# Recognizing a tryptophan loop on biotin carboxyl carrier protein

A tryptophan flanked by glutamates sits in a loop of biotin carboxyl carrier protein from Bacillaceae, offering a binder a broad aromatic face between negative charges. The binder here is an antibody Fv, altered one swap at a time. Every structure is predicted, and every statement about binding is inferred from those models, with nothing measured.

Target sequence: MLKPIHAIECAQNGTIEQVYIQKNSYVYEWERLFLVKTEDGKLIDVSIGASGHITEINVTAGDPINGKLPLALLQDDFVITGSD

Starting antibody: VH: QVQLTESGPGLVAPSQSLSITCTVSGFSLTGANIHWVRQPPGKGLEWLVVIFTFGNTAYNSALKSRLSISKDNSKSQVFLKMNSLQTDDTAMYYCARLGKYHYWGQGTTLTVSS VL: DIELTQSPATLSVTPGDSVSLSCRASQSIGDWLHWYQQKSHESPRLLIKYASIRLSGIPSRFSGSGSGTDFTLSINSVETEDFGMYFCQQAATPPLTFGGGTKLEIK

The predicted pose of the binder on its target:
């Protein structure tokens, strides 16, 4: 059974203010991955509801973003047995 | 073997505070986020809070003013506190790991009554 | 907050019947929906992740389908051990939210 690869996205336009992860980082559900400064100047955290390893990072601090491309990819590592 | 065990006071009067401890075994709190979820009798589940591996937190915004969470990694314990209890806070309270693994504690019942 | 509406609230069935339980999200959540079973006096048990991925050890009579806003848990030929509560849960956007549940009970 294949585990999903998730796209980490931000729907809002803005600029990457901070990157908290790198390729091969292990991440946990809902922990912050990026800080984005939106066009109206607000700071938002980007996170994802799964754990696993970052396989790809497509942005660096200072990059503009517009919601069209994923910021990163995550290989999910959930355990199929659920209780183990 | 993995286990999460909640312990709390059982019965508390309105306006007082709740303290519940989640004790974990079989894994390290430095490698897991711990969530708290409650369930009023005969009703659905309500997510309350998560404490992350390095100690930062995220709260259910409706309850944030009354909740706090902390942990002691060396004791394998997570502590939930809720202030200003009312009768509608009566529920089963669970701690859970909800990421790579899905482990739930057995829950502890809180009754808020005079 | 993303609201999840489960229907029906109660299903009364005879063992051997096939049933479908509905979960509807107030906004699109892609496939970020999980299904739980909860029997009397027990903690929730995860059945299905990501709308359709059945966990190992979960009987093949359970299946999940849907994406976006409309999701279904199907139980083909209900067995006596299947009676209890069923909850959907979204993990797309914090806060995590759960549906109100569907009670599956013996007719």
């Amino acid at each position: 059974m294949l585990k999903p690869i998730h796209a980490i996205e931000c729907a809002q336009n803005g600029t990457i203010e901070q990157v908290y992860i790198q390729k091969n980082s292990y991440v946990y559900e809902w922990e912050r991955l990026f800080l984005v400064k939106t066009e109206d100047g607000k700071l938002i955290d980007v996170s994802i509801g799964a754990s696993g390893h970052i396989t790809e990072i497509n942005v660096t601090a200072g990059d503009p973003i517009n919601g069209k491309l994923p910021l990163a990819l995550l290989q999910d590592d959930f355990v199929i047995t659920g209780s183990d | 073997q993995v286990q999460l065990t909640e312990s709390g006071p059982g019965l508390v009067a309105p306006s007082q505070s709740l303290s519940i401890t989640c004790t974990v075994s079989g894994f390290s709190l430095t490698g897991a986020n711990i969530h708290w979820v409650r369930q009023p009798p005969g009703k659905g589940l309500e997510w309350l809070v998560v404490i992350f591996t390095f100690g930062n937190t995220a709260y259910n915004s409706a309850l944030k003013s009354r909740l706090s969470i902390s942990k002691d990694n060396s004791k394998s314990q997570v502590f939930l506190k809720m202030n200003s209890l009312q009768t509608d806070d009566t529920a089963m309270y669970y701690c859970a790991r909800l990421g790579k693994y899905h482990y739930w504690g057995q829950g502890t019942t809180l009754t808020v009554s005079s | 907050d993303i609201e999840l509406t489960q229907s029906p609230a109660t299903l009364s069935v005879t063992p051997g019947d096939s049933v479908s339980l509905s979960c509807r999200a107030s906004q699109s959540i892609g496939d970020w929906l999980h299904w739980y079973q909860q029997k009397s006096h027990e903690s929730p048990r995860l059945l299905i992740k990501y709308a359709s991925i059945r966990l190992s050890g979960i009987p093949s009579r359970f299946s999940g389908s849907g994406s976006g806003t409309d999701f279904t848990l199907s139980i083909n030929s209900v067995e006596t051990e299947d009676f209890g509560m069923y909850f959907c849960q979204q993990a797309a956007t914090p806060p995590l939210t759960f549906g109100g549940g569907t009670k599956l009970e013996i007719k």

Antibody residues carry HC or LC for the heavy or light chain, and residues without a prefix belong to the target. Numbering runs sequentially along each chain and follows no antibody convention.

At the outset, the first two heavy-chain loops meet the target from Y28 to E31, and the third light-chain loop rests against W30. The remaining loops reach H6, the stretch from I48 to S51, and the tail from D76 to D84. Each round is judged against the current lead, initially the starting antibody.

## CDR-H1 and target E29

The first round tries HC N33→F, and the variant, modelled with the target, seems a far weaker binder. The asparagine lies against E29 and hydrogen-bonds to its backbone. Phenylalanine is bulkier and cannot make that bond with its side chain, but the model gives no reliable placement from which to read new contacts.

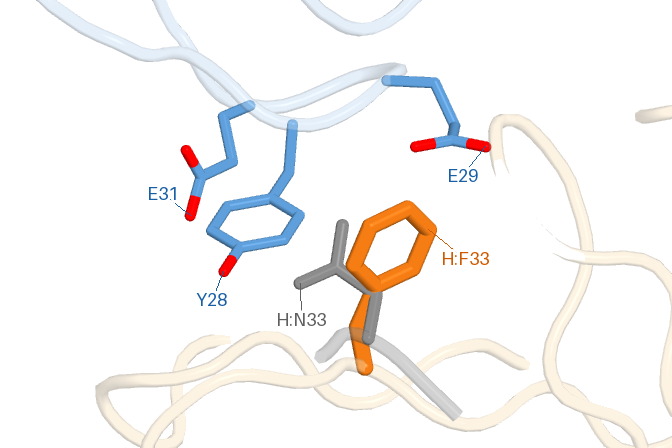
HC N33→F near target Y28, E29 and E31, with the old side chain gray, the new one orange and target residues blue. These views use one predicted model apiece and draw its polar contacts as dashes; the text counts only contacts that most of the models share.

With HC N33→D in place, the antibody is predicted to bind far worse. Aspartate keeps the size of asparagine but replaces its hydrogen-bond donor with a negative charge, a likely liability beside E29. The pose is again uncertain, though bulk alone cannot explain both results.

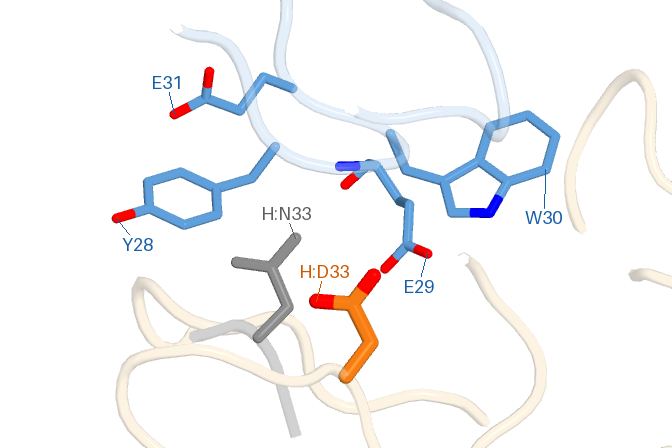
HC N33→D with target Y28, E29, W30 and E31.

For HC N33→K, the computed effect on binding is strongly unfavorable. Lysine might seem a natural partner for a glutamate, yet it too yields no dependable pose. Together these swaps suggest that the position needs a small, neutral amide, and the asparagine stays.

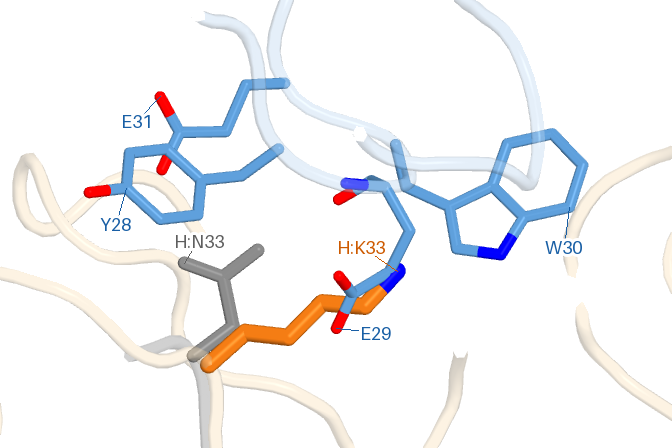
HC N33→K laid onto the earlier design's pose, beside target Y28 through E31.

## CDR-L2 and the target's tail

The LC L55→A variant appears a weaker binder in the model and is set aside. Leucine in CDR-L2 only grazes F78, V79, I80 and G82, and alanine retains just the touch on F78. Even loose nonpolar cover over this tail may be worth having.

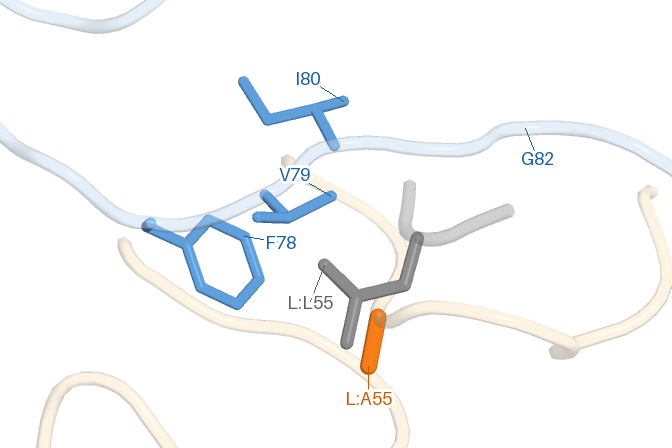
LC L55→A with target F78, V79, I80 and G82.

## Aromatic side chains in CDR-H2 and CDR-L1

With HC F52→W, the antibody is expected to bind about the same. Phenylalanine lies against W30 and E31, whereas the larger tryptophan engages only W30, and neighboring HC T53 loses its hydrogen bonding to E31. Those E31 contacts may therefore count for little. The current lead keeps phenylalanine.

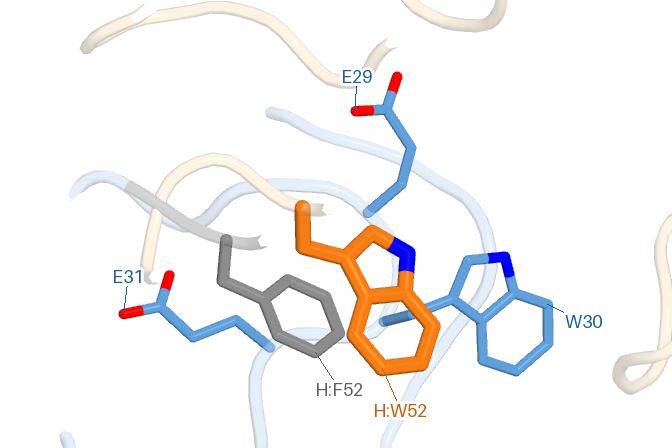
HC F52→W with target E29, W30 and E31.

The predicted effect of LC W32→M is favorable, and this variant becomes the current lead. Tryptophan in CDR-L1 spans H6, I48, G49 and A50, while methionine holds only H6 and I48. HC N33 also loses its bond to the E29 backbone, HC F52 leaves E31, and the HC T53 backbone no longer bonds to E31. A flexible side chain may fit more easily than a rigid ring, but the contacts do not explain the gain.

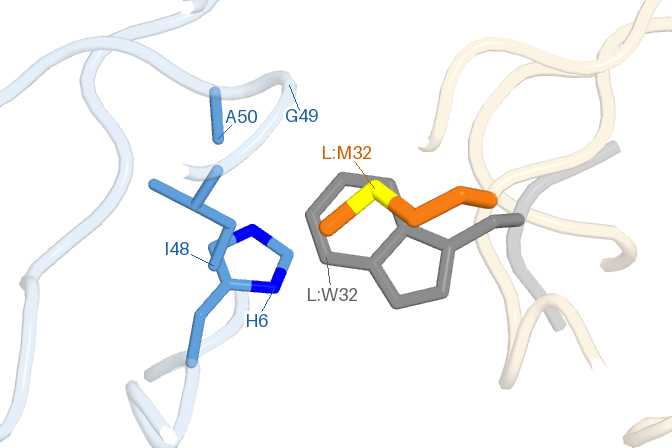
LC W32→M with target H6, I48, G49 and A50.

## The third loop of each chain

Modelled in the complex, LC A91→E looks like a weaker binder and is dropped. Alanine in CDR-L3 hydrogen-bonds to W30 through its backbone. Glutamate instead presses against W30 and G49 and makes a main-chain bond with G49. HC N33 regains its bond to the E29 backbone, while HC F54 loses contact with E31. The cost of tucking a charge against an aromatic ring may outweigh the additions.

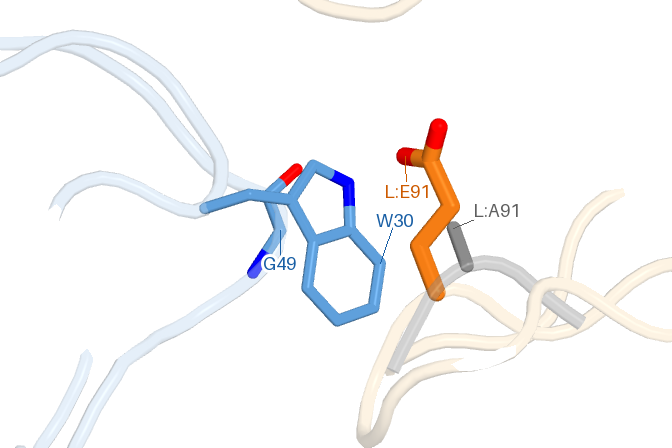
LC A91→E with target W30 and G49.

Once HC Y101→M is made, predicted binding is far worse. Tyrosine in CDR-H3 rests on V79, but methionine finds no lasting contact. Adjacent HC K100 also loses its packing and main-chain bond with V79, along with its backbone bond to E29. The ring, which is retained, probably braces the loop as well as touching the target.

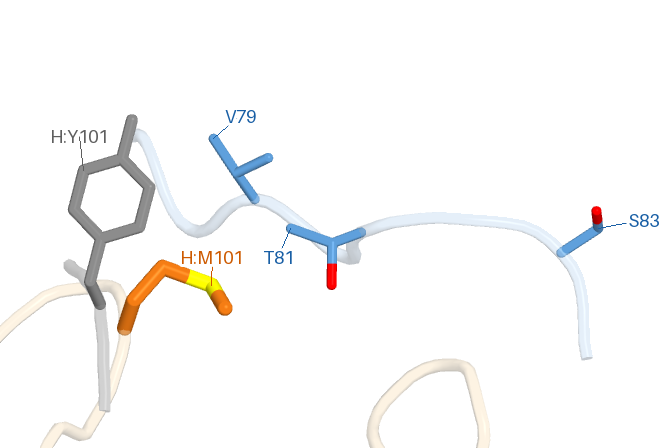
HC Y101→M with target V79, T81 and S83.

## Target Y28 and the margins of the interface

HC T53→E has an unfavorable computed effect and is not kept. Both side chains lie against Y28 from CDR-H2, so the contacts offer no clear cause. Repulsion from nearby E29 and E31 is a reasonable guess.

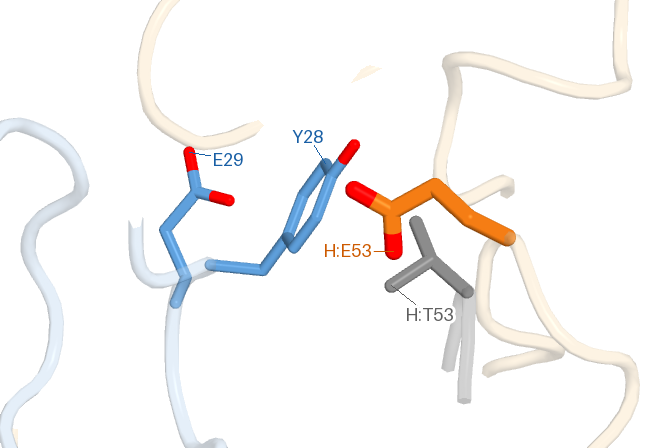
HC T53→E with target Y28 and E29.

The modelled LC P95→L variant seems to bind more weakly, so proline stays. Neither residue keeps steady contact with the target, yet LC L96 comes away from W30 and LC M32 shifts from I48 to G49. Proline restricts the backbone and probably holds CDR-L3 in shape for its neighbors.

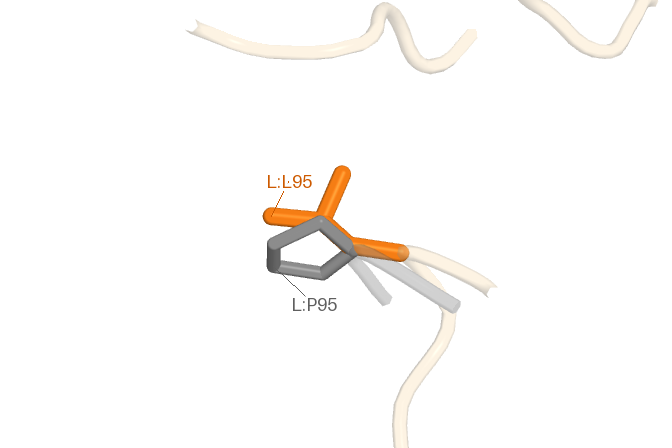
LC P95→L, with no target residue close enough to be drawn.

With HC G31→L, the antibody is expected to bind worse, and the swap is discarded. Glycine and leucine alike only brush Y28, leaving the loss unexplained by contacts. CDR-H1 may rely on the small size or backbone freedom of glycine.

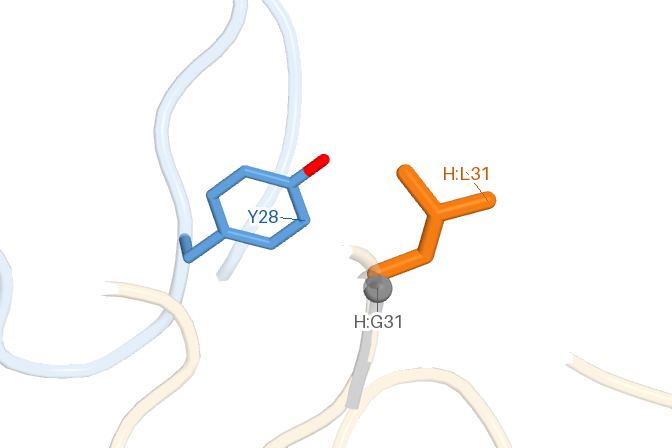
HC G31→L with target Y28.

The predicted effect of HC T30→S is roughly neutral. Threonine and serine each just skim Y28, so the extra methyl group of threonine appears to matter little. The current lead is unchanged.

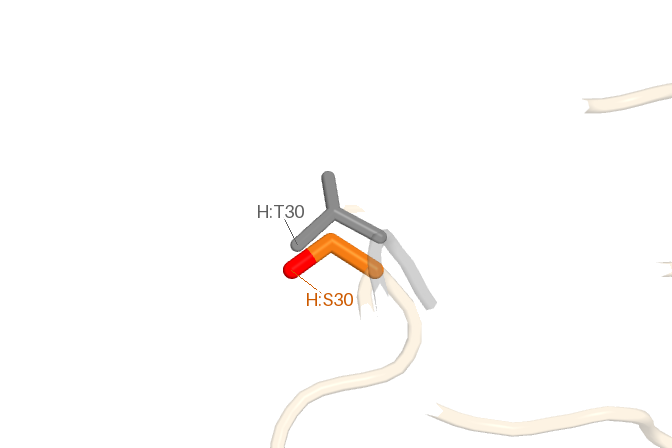
HC T30→S, with no target residue near enough to show.

## Around target W30 and E29

The LC P94→M variant, modelled with the target, appears a stronger binder and becomes the current lead. Both residues lie against W30, but methionine is longer and can mold itself to the ring. Elsewhere, HC N33 gains packing on E29 and a bond to its backbone, and HC H35 recovers a hydrogen bond to E29. HC F54 leaves E31, and HC K100 gives up its backbone bond to E29 and a salt bridge with D77. The benefit may come from reseating the target loop as a whole.

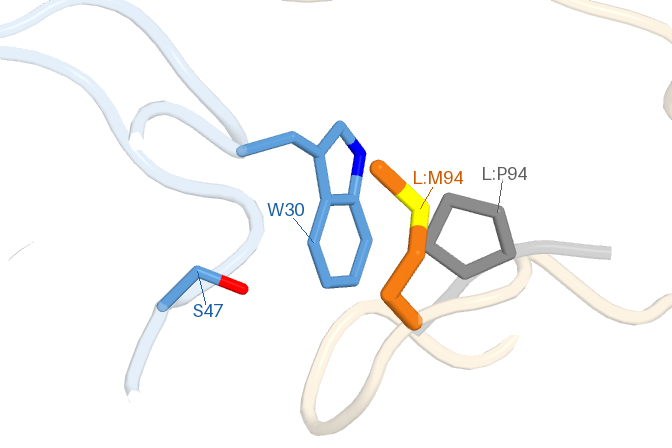
LC P94→M with target W30 and S47.

With HC G99→V in place, computed binding is about the same. Glycine in CDR-H3 scarcely reaches E29 and S51, whereas valine settles against E29, A50 and S51. There seems to be room for a side chain but little reward for filling it, and glycine remains.

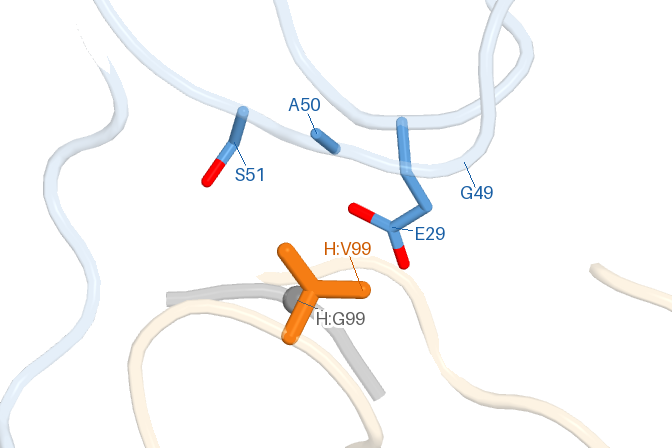
HC G99→V with target E29, G49, A50 and S51.

For HC L98→N, the predicted effect is strongly unfavorable. Asparagine sits against E29, which leucine only grazes, but HC N33 loses a hydrogen bond to that glutamate. LC M32 trades H6 for G49, and LC S56 loses its main-chain bond with I80, although LC I53 gains contact with I80 and LC L55 with F78. Such scattered changes suggest that leucine, which is kept, supports the site from the base of CDR-H3.

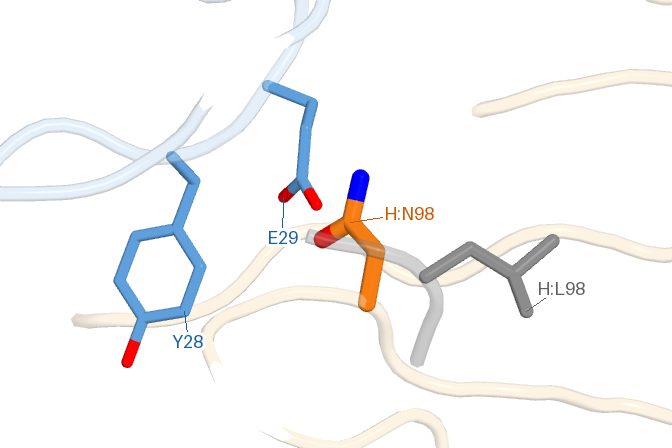
HC L98→N near target Y28 and E29, with the old binder laid onto the new pose.

In the modelled complex, LC L96→M seems a stronger binder, and it takes over as the current lead. Methionine lies against W30 just as leucine does. Its flexible chain and polarizable sulfur may suit the indole ring better, though the unchanged contacts cannot confirm this.

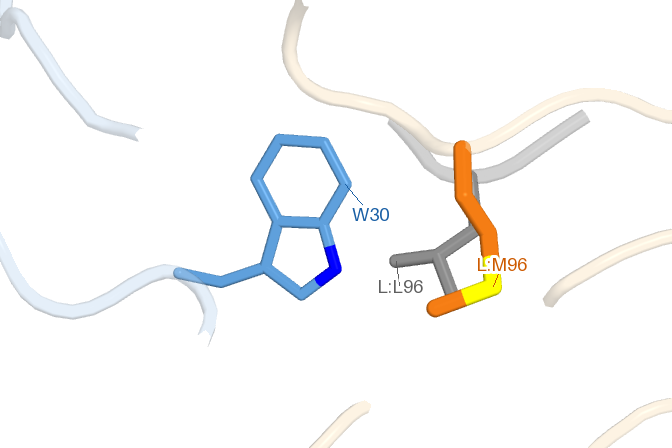
LC L96→M with target W30.

With HC H35→V, the antibody is predicted to bind far worse, so histidine stays. Histidine in CDR-H1 hydrogen-bonds to E29, while the shorter, nonpolar valine makes no stable target contact. HC N33 also loses its packing and a hydrogen bond with E29, and the HC K100 backbone lets go of S51. Histidine likely anchors a polar network around the glutamate.

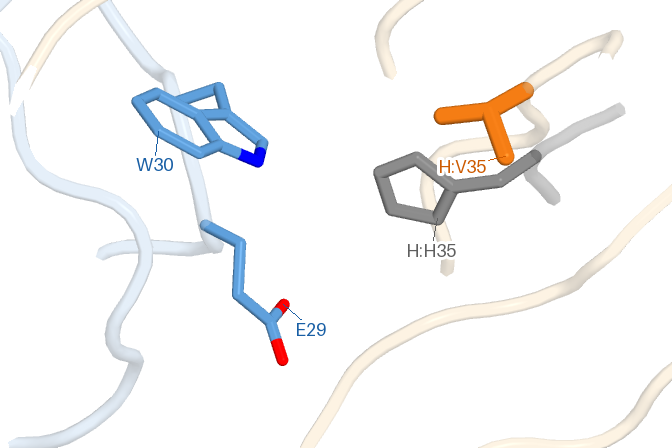
HC H35→V with target E29 and W30.

## The whole interface

The best design carries LC W32→M, LC P94→M and LC L96→M, with the heavy chain unchanged. It is predicted to bind far better than the starting antibody, and its interface is modelled with confidence.

Final antibody: VH: QVQLTESGPGLVAPSQSLSITCTVSGFSLTGANIHWVRQPPGKGLEWLVVIFTFGNTAYNSALKSRLSISKDNSKSQVFLKMNSLQTDDTAMYYCARLGKYHYWGQGTTLTVSS VL: DIELTQSPATLSVTPGDSVSLSCRASQSIGDMLHWYQQKSHESPRLLIKYASIRLSGIPSRFSGSGSGTDFTLSINSVETEDFGMYFCQQAATMPMTFGGGTKLEIK

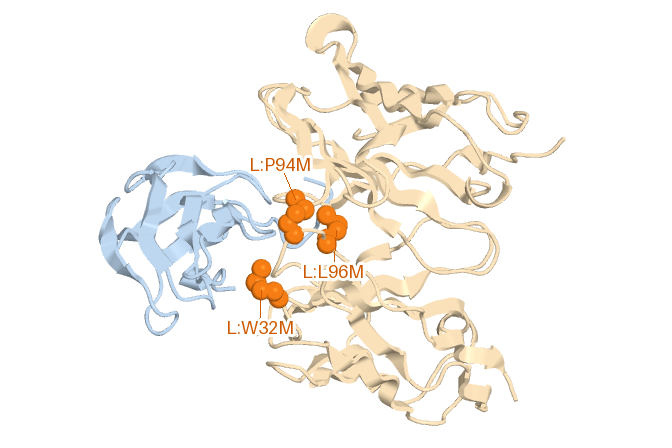
The final complex, with the target pale blue, the binder pale orange and side chains that differ from the start as orange spheres.

The predictions favor polar partners for E29 and pliable nonpolar ones for W30. Asparagine at HC 33 and histidine at HC 35 hydrogen-bond to the glutamate, while methionines at LC 94 and LC 96 lie against the tryptophan. Methionine is also preferred over tryptophan at LC 32, facing H6 and I48.

Along the tail, the models favor the ring of HC Y101 on V79, beside the main-chain bond from HC K100, and leucine over alanine at LC 55. LC Y50 bonds to D76, LC S56 to I80, and HC Y103 to S83 and D84, though no swap tests these positions.

The predictions argue against acidic side chains at HC 33, HC 53 and LC 91, and against a large or positive one at HC 33. They also favor keeping HC G31, HC L98 and LC P95, which hardly meet the target but may position the residues that do.